Engineer: Which surface of ferredoxin does this 91-residue minibinder cover?

The target is: MVIPVIDKELCISCGNCVDICPDVFNWDVDDKAEVIDPNGCGTKCPDCQEAADSCPTNAITIKESGGAEASEAAGQ

The starting binder is: ELALLRFEEELVEDLARMTYRFARKMGISDRSKDLAIRHAERMVEEMLRGADSEEVHARYRRMAVEADPKLEEVMDIVNYVIVYRIRRFAQ

Structure prediction before any mutation:
Amino acid sequence: MVIPVIDKELCISCGNCVDICPDVFNWDVDDKAEVIDPNGCGTKCPDCQEAADSCPTNAITIKESGGAEASEAAGQ
Amino acid sequence: ELALLRFEEELVEDLARMTYRFARKMGISDRSKDLAIRHAERMVEEMLRGADSEEVHARYRRMAVEADPKLEEVMDIVNYVIVYRIRRFAQ
Repeated sequence: MVIPVIDKELCISCGNCVDICPDVFNWDVDDKAEVIDPNGCGTKCPDCQEAADSCPTNAITIKESGGAEASEAAGQ
Repeated sequence: ELALLRFEEELVEDLARMTYRFARKMGISDRSKDLAIRHAERMVEEMLRGADSEEVHARYRRMAVEADPKLEEVMDIVNYVIVYRIRRFAQ
């Protein structure tokens, strides 16, 4: 499965990802994009790769996960 | 009709937020940020009336750079978002 990851320092709040996948991305308190459903890519929104590709600053990365995704790898 | 007006209003709001935030990150003056936001709004208006996006982009980019060279990248990102959103709306 795929999991979106947002670098909020790169996010300039263009709104493209929220427009493409509103069930996966929404605004945080600072109007930066955040992931509201990390498992929604492929289930609620088939276009998460397009959401990432649309980002003008490339703030969104789509990672493949085999059950050992970044949330489990706390050594970051 | 109403869908188009709502689309335009939402896009202009997104552009204002994005343009301000990006220009602030670049250390651009308040006057130049305001100019870029006004240009973004006019670019949306012209493109929604059918103006060619490449001609609109080139004209507003040139005017912005003449006022503040730091706006070059700002106007390129503004154009990217406008063209992307209009194409999605037209689908």

Analyst: It covers the target's loop from Ile12 to Gly15, the helical Asn16, Asp19 and Ile20, the strand residues Trp27, Asp31 and Lys32, and a patch formed by Glu50, Ser54 and Pro56. The binder's first and fourth helices make the contacts. Every verdict on binding comes from a predicted interface score, and the structures too are computed, not measured.

Engineer: With the start as our working design, what does R85H do?

Analyst: Binder Arg85 hydrogen-bonds to target Asn16 and the backbone of Cys14 and Gly15, and rests against Asp19. Predicted affinity decreases sharply, and the variant has no reliable bound structure. Histidine is probably too short to reproduce those bonds.

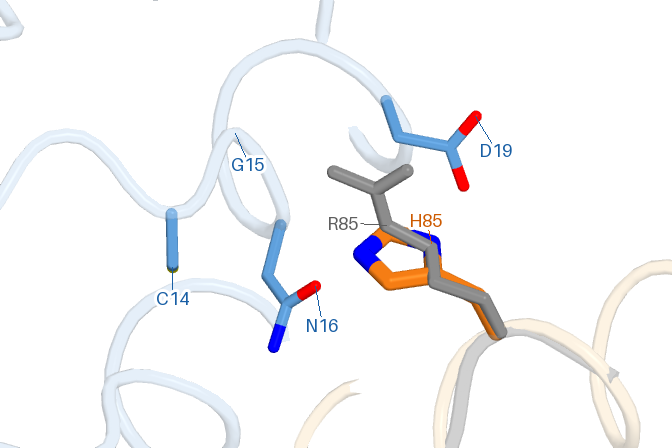
R85H overlaid on the earlier pose, with the old side chain gray, the new one orange, and target Cys14, Gly15, Asn16 and Asp19 blue. Only one of the repeated predictions is pictured each time, with dashes for its possible hydrogen bonds; the description keeps to bonds found in a majority of the models.

Engineer: And F22I with R85M?

Analyst: Binder Phe22 leans on target Ile12, while Arg85 bonds to the loop backbone. The pair is strongly disfavored by the calculation, and its placement is uncertain. Methionine lacks arginine's hydrogen-bond donors, a plausible cause, though F22I may contribute.

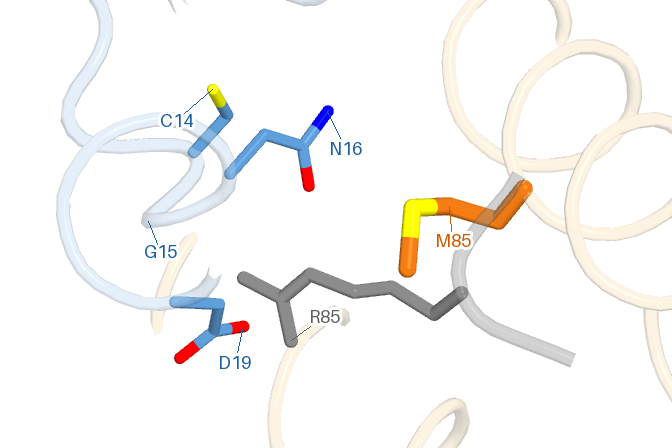
R85M beside target Cys14, Gly15, Asn16 and Asp19.

Engineer: What about M18W with Y84T?

Analyst: Binder Met18 lies over target Ile12, Ser13 and Cys14. Binder Tyr84 contacts target Asn16, Ile20 and Ser54 and hydrogen-bonds to Glu50. This variant is expected to be a much weaker binder, with no dependable pose. Tryptophan may crowd the loop, or threonine may leave a gap.

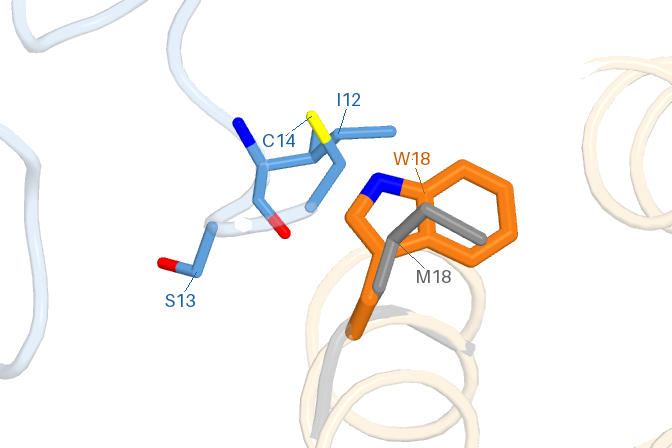
M18W overlaid on the earlier pose, with target Ile12, Ser13 and Cys14.

Engineer: How do D14V and V81H fare together?

Analyst: Binder Asp14 grazes target Ser13, Cys14 and Gly15, and binder Val81 grazes target Cys14, Asn16 and Pro56. The variant is far inferior by the score and cannot be placed confidently. Even light contacts may restrict which shapes fit, but either substitution could be responsible.

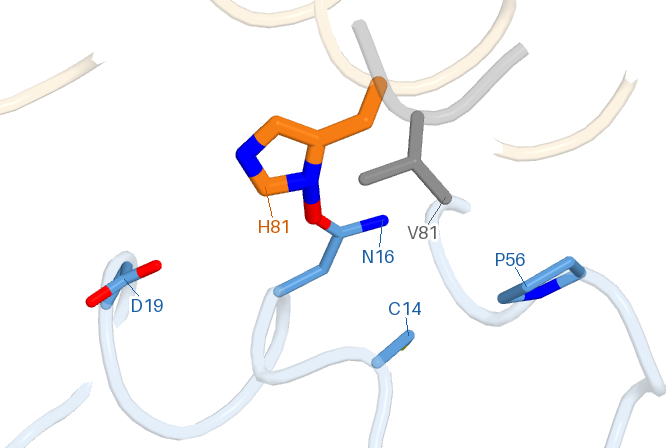
V81H near target Cys14, Asn16, Asp19 and Pro56.

Engineer: And D14W alone?

Analyst: It replaces the same aspartate at the edge of the target loop, and is predicted to be highly deleterious. No clear binding mode emerges. There may be too little room for an indole ring.

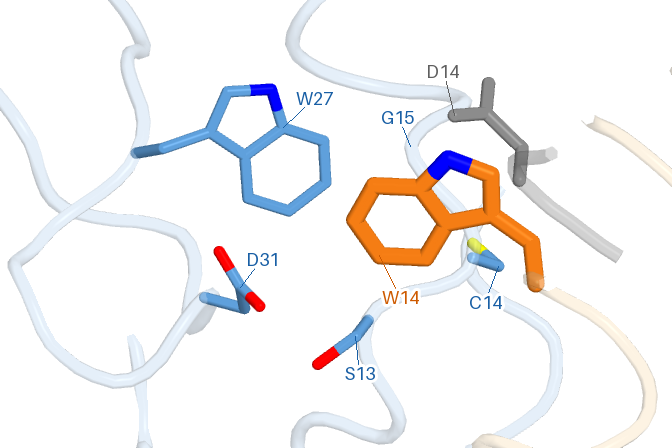
D14W with target Ser13, Cys14, Gly15, Trp27 and Asp31.

Engineer: What happens with R21E?

Analyst: Binder Arg21 touches target Ile12 and Lys32, whose positive charge it shares, and hydrogen-bonds to Ser13 and the backbone of Asp30 and Asp31. The substitution is predicted to be neutral, so it is not kept. Glu21 retains the Ile12 contact and forms a salt bridge with Lys32, but the old hydrogen bonds go, as does one from binder Arg17 to the target's Ser13 backbone. Gains and losses may cancel.

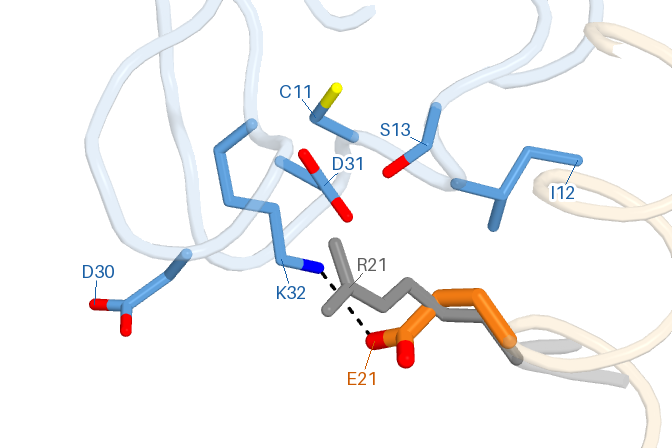
R21E among target Ile12, Ser13, Asp30, Asp31 and Lys32.

Engineer: What does Y80N do?

Analyst: Binder Tyr80 lies against target Ser54 and Pro56 and hydrogen-bonds to the Ser54 backbone. Predicted affinity decreases. Asparagine makes no consistent contact with the target, probably because it falls short of the surface the ring covers.

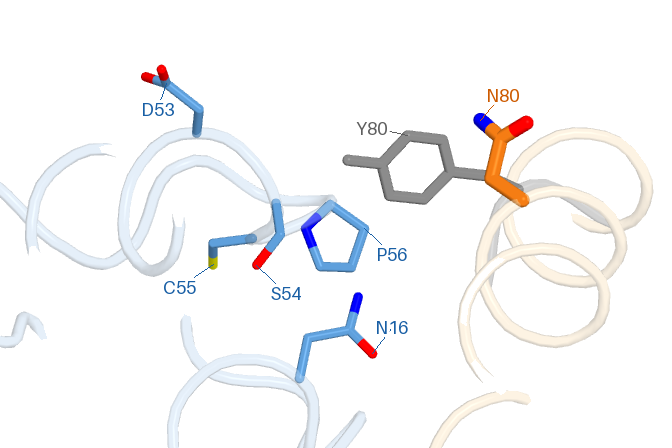
Y80N facing target Asp53, Ser54, Cys55 and Pro56.

Engineer: How about D14K with M18V?

Analyst: Both old residues face the target loop around Ser13, the aspartate lightly and the methionine closely. The combination is heavily disfavored by the calculation, leaving no trustworthy pose. Lysine might crowd the loop, or the shorter valine might uncover it.

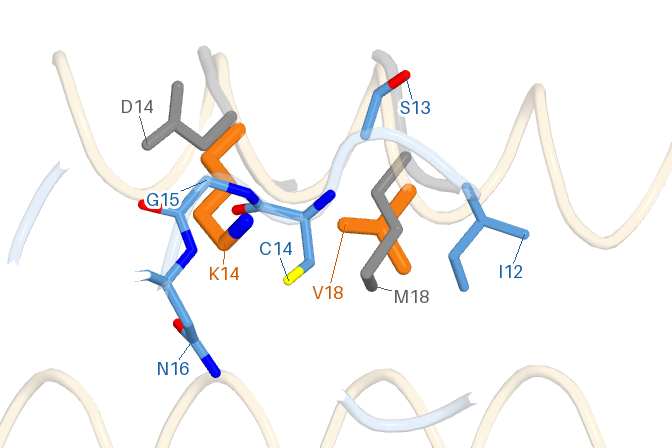
D14K and M18V overlaid on the earlier pose, with target Ile12 through Asn16.

Engineer: And R21Y with Y80R?

Analyst: Binder Arg21 reaches target Ser13 and Lys32, while binder Tyr80 covers target Ser54 and Pro56. The variant is expected to be a far weaker binder, and its contacts are unresolved. Losing the ring against proline would fit the Y80N result, although R21Y may also matter.

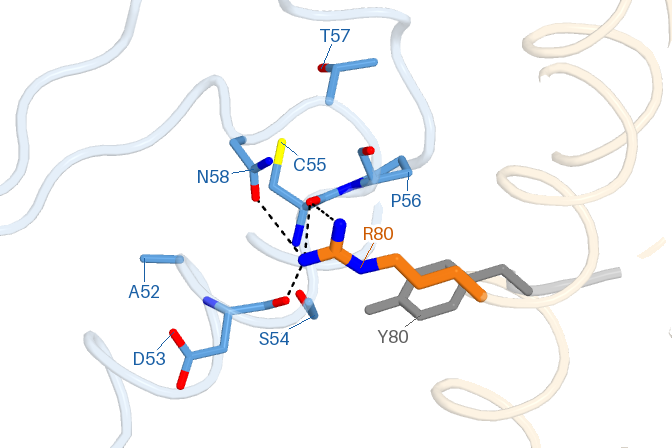
Y80R beside target Ala52 through Asn58.

Engineer: What about F22L with Y84F?

Analyst: Binder Phe22 touches target Ile12, and binder Tyr84 sits among target Asn16, Ile20 and Ser54, bonding to Glu50. The pair is predicted to be beneficial and becomes the working design. Leu22 still touches Ile12. Phe84 keeps the ring contacts and rests against Glu50 without a hydrogen bond, while binder Arg17 loses its bond to the target's Ser13 backbone. Nonpolar packing may matter more here than the hydroxyl, but neither substitution can be credited alone.

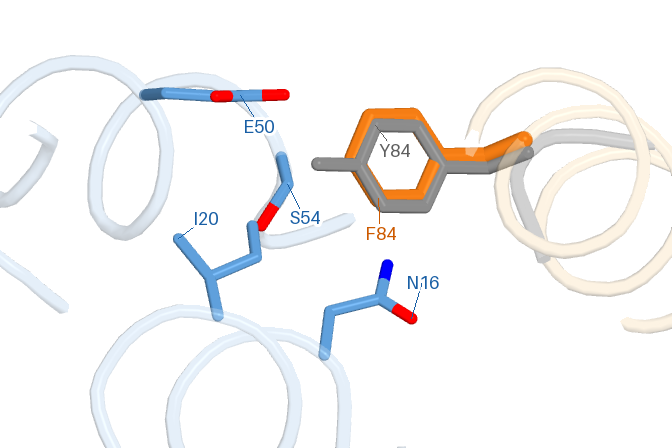
Y84F among target Asn16, Ile20, Glu50 and Ser54.

Engineer: On that background, what does I77V do?

Analyst: Binder Ile77 contacts target Pro56. Predicted affinity is essentially unchanged, and isoleucine stays. Valine also reaches Pro56, which suggests the extra carbon is dispensable. Elsewhere, binder Arg21 gains a bond to the target's Asp31 backbone.

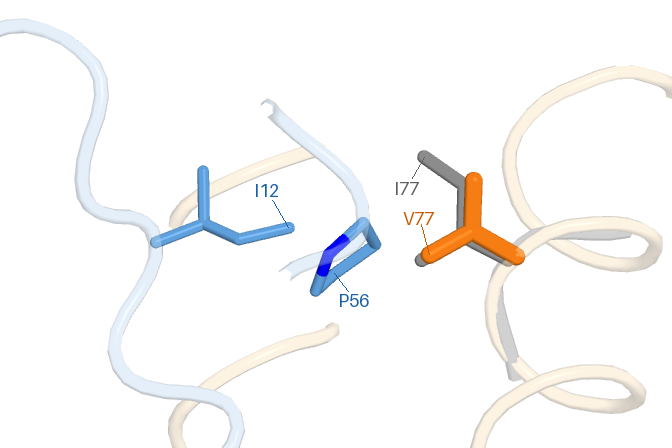
I77V with target Ile12 and Pro56.

Engineer: And R85A?

Analyst: The arginine still bonds to target Cys14, Gly15 and Asn16. The variant is far inferior by the score, with no settled pose. A methyl group cannot supply those bonds, which likely explains the drop.

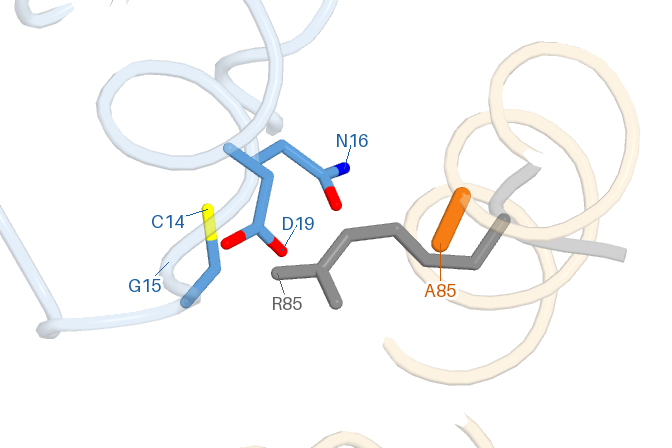
R85A near target Cys14, Gly15, Asn16 and Asp19.

Engineer: How does R17F fare?

Analyst: Binder Arg17 stretches along target Ser13, Trp27 and Asp31. The substitution is predicted to be strongly deleterious, and the complex cannot be modelled with confidence. A rigid, uncharged ring may suit the space beside Asp31 poorly.

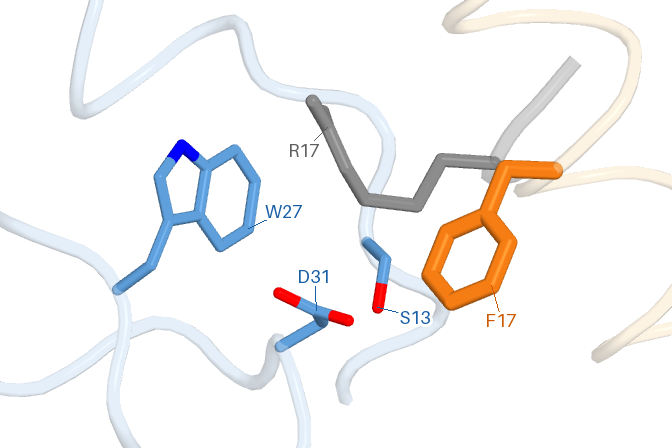
R17F beside target Ser13, Trp27 and Asp31.

Engineer: What about K25R with F84L?

Analyst: Binder Lys25 brushes target Glu9 and Ile12, and binder Phe84 contacts target Asn16, Ile20, Glu50 and Ser54. The pair is disfavored by the calculation. Arg25 bonds to the target backbone from Glu9 to Cys11 and touches Leu10, but sits near the positive Lys32. Leu84 keeps only Ser54, and binder Leu22 loses target Ile12. The lost packing may outweigh the new bonds.

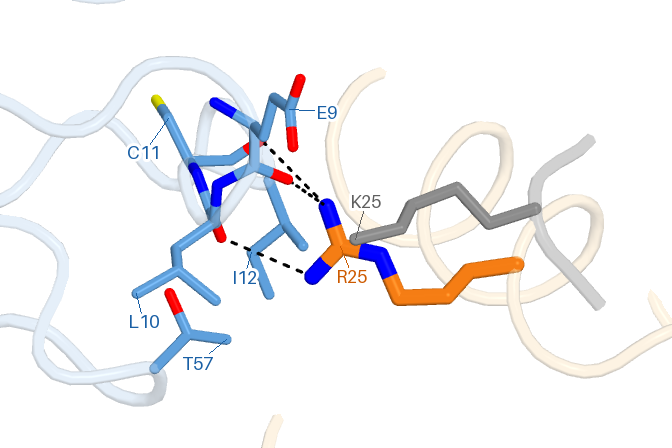
K25R with target Glu9, Leu10, Cys11 and Ile12.

Engineer: What does R21E do now that the binder carries Leu22 and Phe84?

Analyst: Here binder Arg21 touches target Ile12 and Lys32 and bonds to Ser13 and the Asp30 backbone. Predicted affinity increases, and the substitution joins the working design. Glu21 again contacts Ile12 and pairs with Lys32. Binder Lys25 now rests on Ile12, though it and binder Arg24 lie near Lys32's like charge. The salt bridge may pay off here because there is less to lose: this background already lacks the bonds to the target's Asp31 and Ser13 backbones.

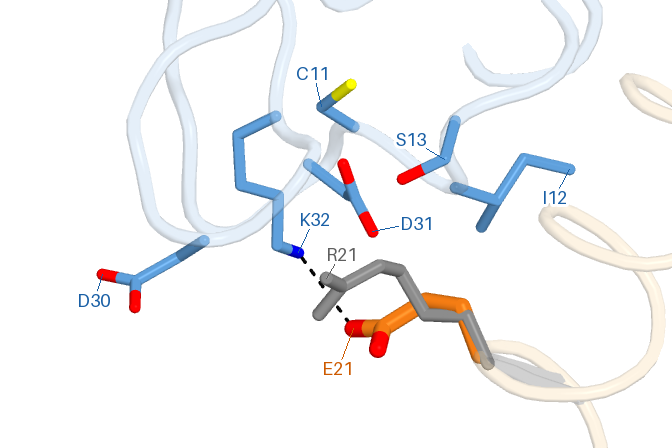
R21E with target Ile12, Ser13, Asp30, Asp31 and Lys32.

Engineer: And R85N?

Analyst: Binder Arg85 keeps its bonds to the target loop and Asn16, and lies against Gly15 and Asp19. The variant is expected to be a much weaker binder and has no convincing pose. Asparagine can donate hydrogen bonds, so polarity without reach or charge seems insufficient.

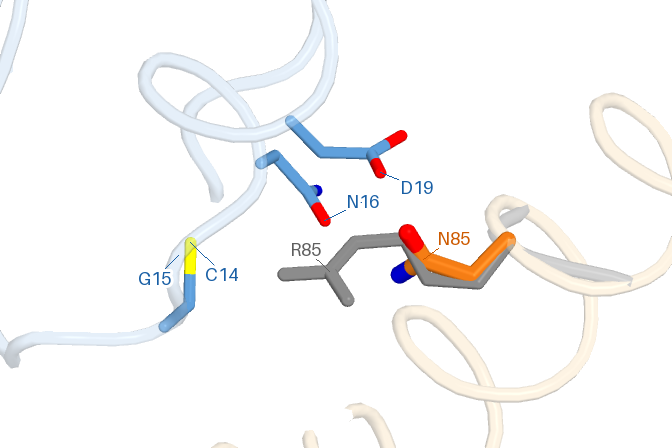
R85N overlaid on the earlier pose, with target Cys14, Gly15, Asn16 and Asp19.

Engineer: What about R85G?

Analyst: It replaces the same loop-bonding arginine. Predicted affinity decreases steeply, and the placement is again uncertain. Glycine removes the side chain altogether and may also loosen the helix.

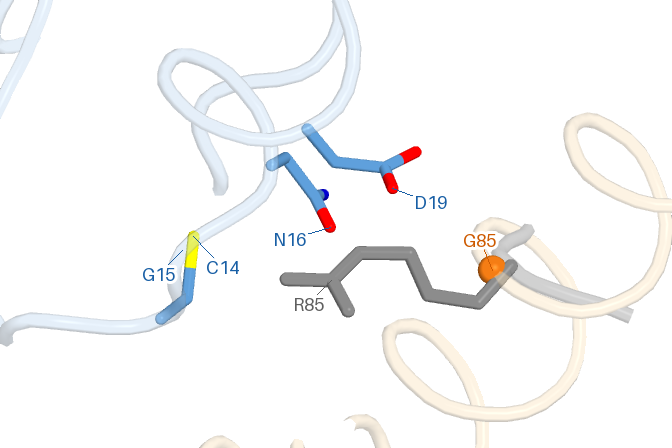
R85G overlaid on the earlier pose, with target Cys14, Gly15, Asn16 and Asp19.

Engineer: How does R17M compare with the working design?

Analyst: Binder Arg17 contacts target Ser13, Trp27 and Asp31, now with a salt bridge to Asp31. The variant is inferior by the score. Methionine touches only Asp31, while binder Met18 loses target Ser13 and binder Ile77 loses target Ile12. Together with R17F, this suggests the site prefers both length and positive charge.

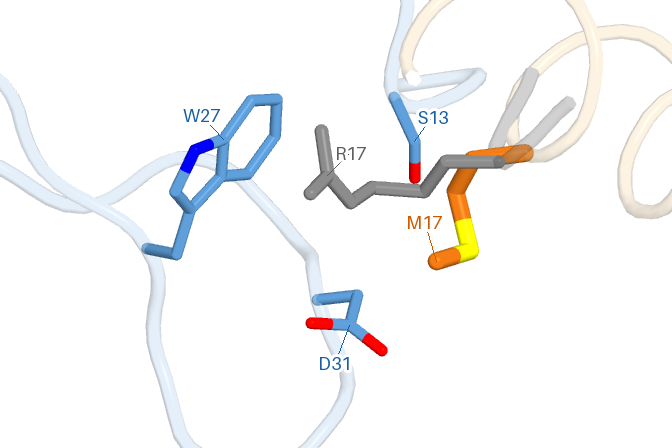
R17M near target Ser13, Trp27 and Asp31.

Engineer: And E1S?

Analyst: Binder Glu1 sits in a loop at the amino terminus, with no consistent target contact. The substitution is strongly favored by the calculation and is kept. Serine makes no lasting contact either, so the contacts do not explain the gain.

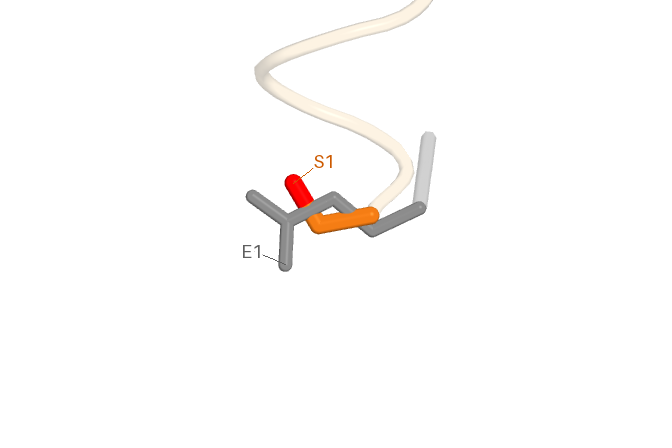
E1S, with no target residue close enough to be drawn.

Engineer: Which design ranks highest overall?

Analyst: The one carrying E1S, R21E, F22L and Y84F. It is expected to be a far stronger binder than the start, and its interface is confidently modelled.

Its sequence is: SLALLRFEEELVEDLARMTYELARKMGISDRSKDLAIRHAERMVEEMLRGADSEEVHARYRRMAVEADPKLEEVMDIVNYVIVFRIRRFAQ

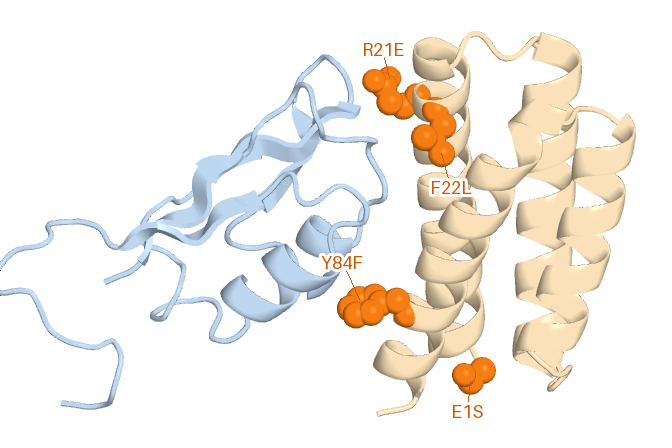
The whole complex, with the target pale blue, the binder pale orange, and side chains that differ from the start as orange spheres.

Engineer: So what does this target want from a binder?

Analyst: The predictions favor arginine at binder position 85, bonding to the target's loop backbone and Asn16, and at 17, spanning target Trp27 and Asp31. They favor aromatic rings at binder positions 80, against target Ser54 and Pro56, and 84, against target Asn16 and Ile20. Glutamate at 21 complements target Lys32, though its predicted benefit appears only alongside binder Leu22 and Phe84.

Nonpolar binder residues at 18, 22 and 77 cover target Ile12 and Pro56, with valine tolerated at 77. The evidence at 18, 22 and 84 comes only from paired substitutions. Binder Arg88 forms salt bridges with target Asp19 and Glu50 but is never varied, and serine at position 1 is favored for no visible reason.

The predictions argue against replacing binder Arg85 or Arg17, putting a bulky group at 14, or trading the rings at 80 and 84 for smaller side chains.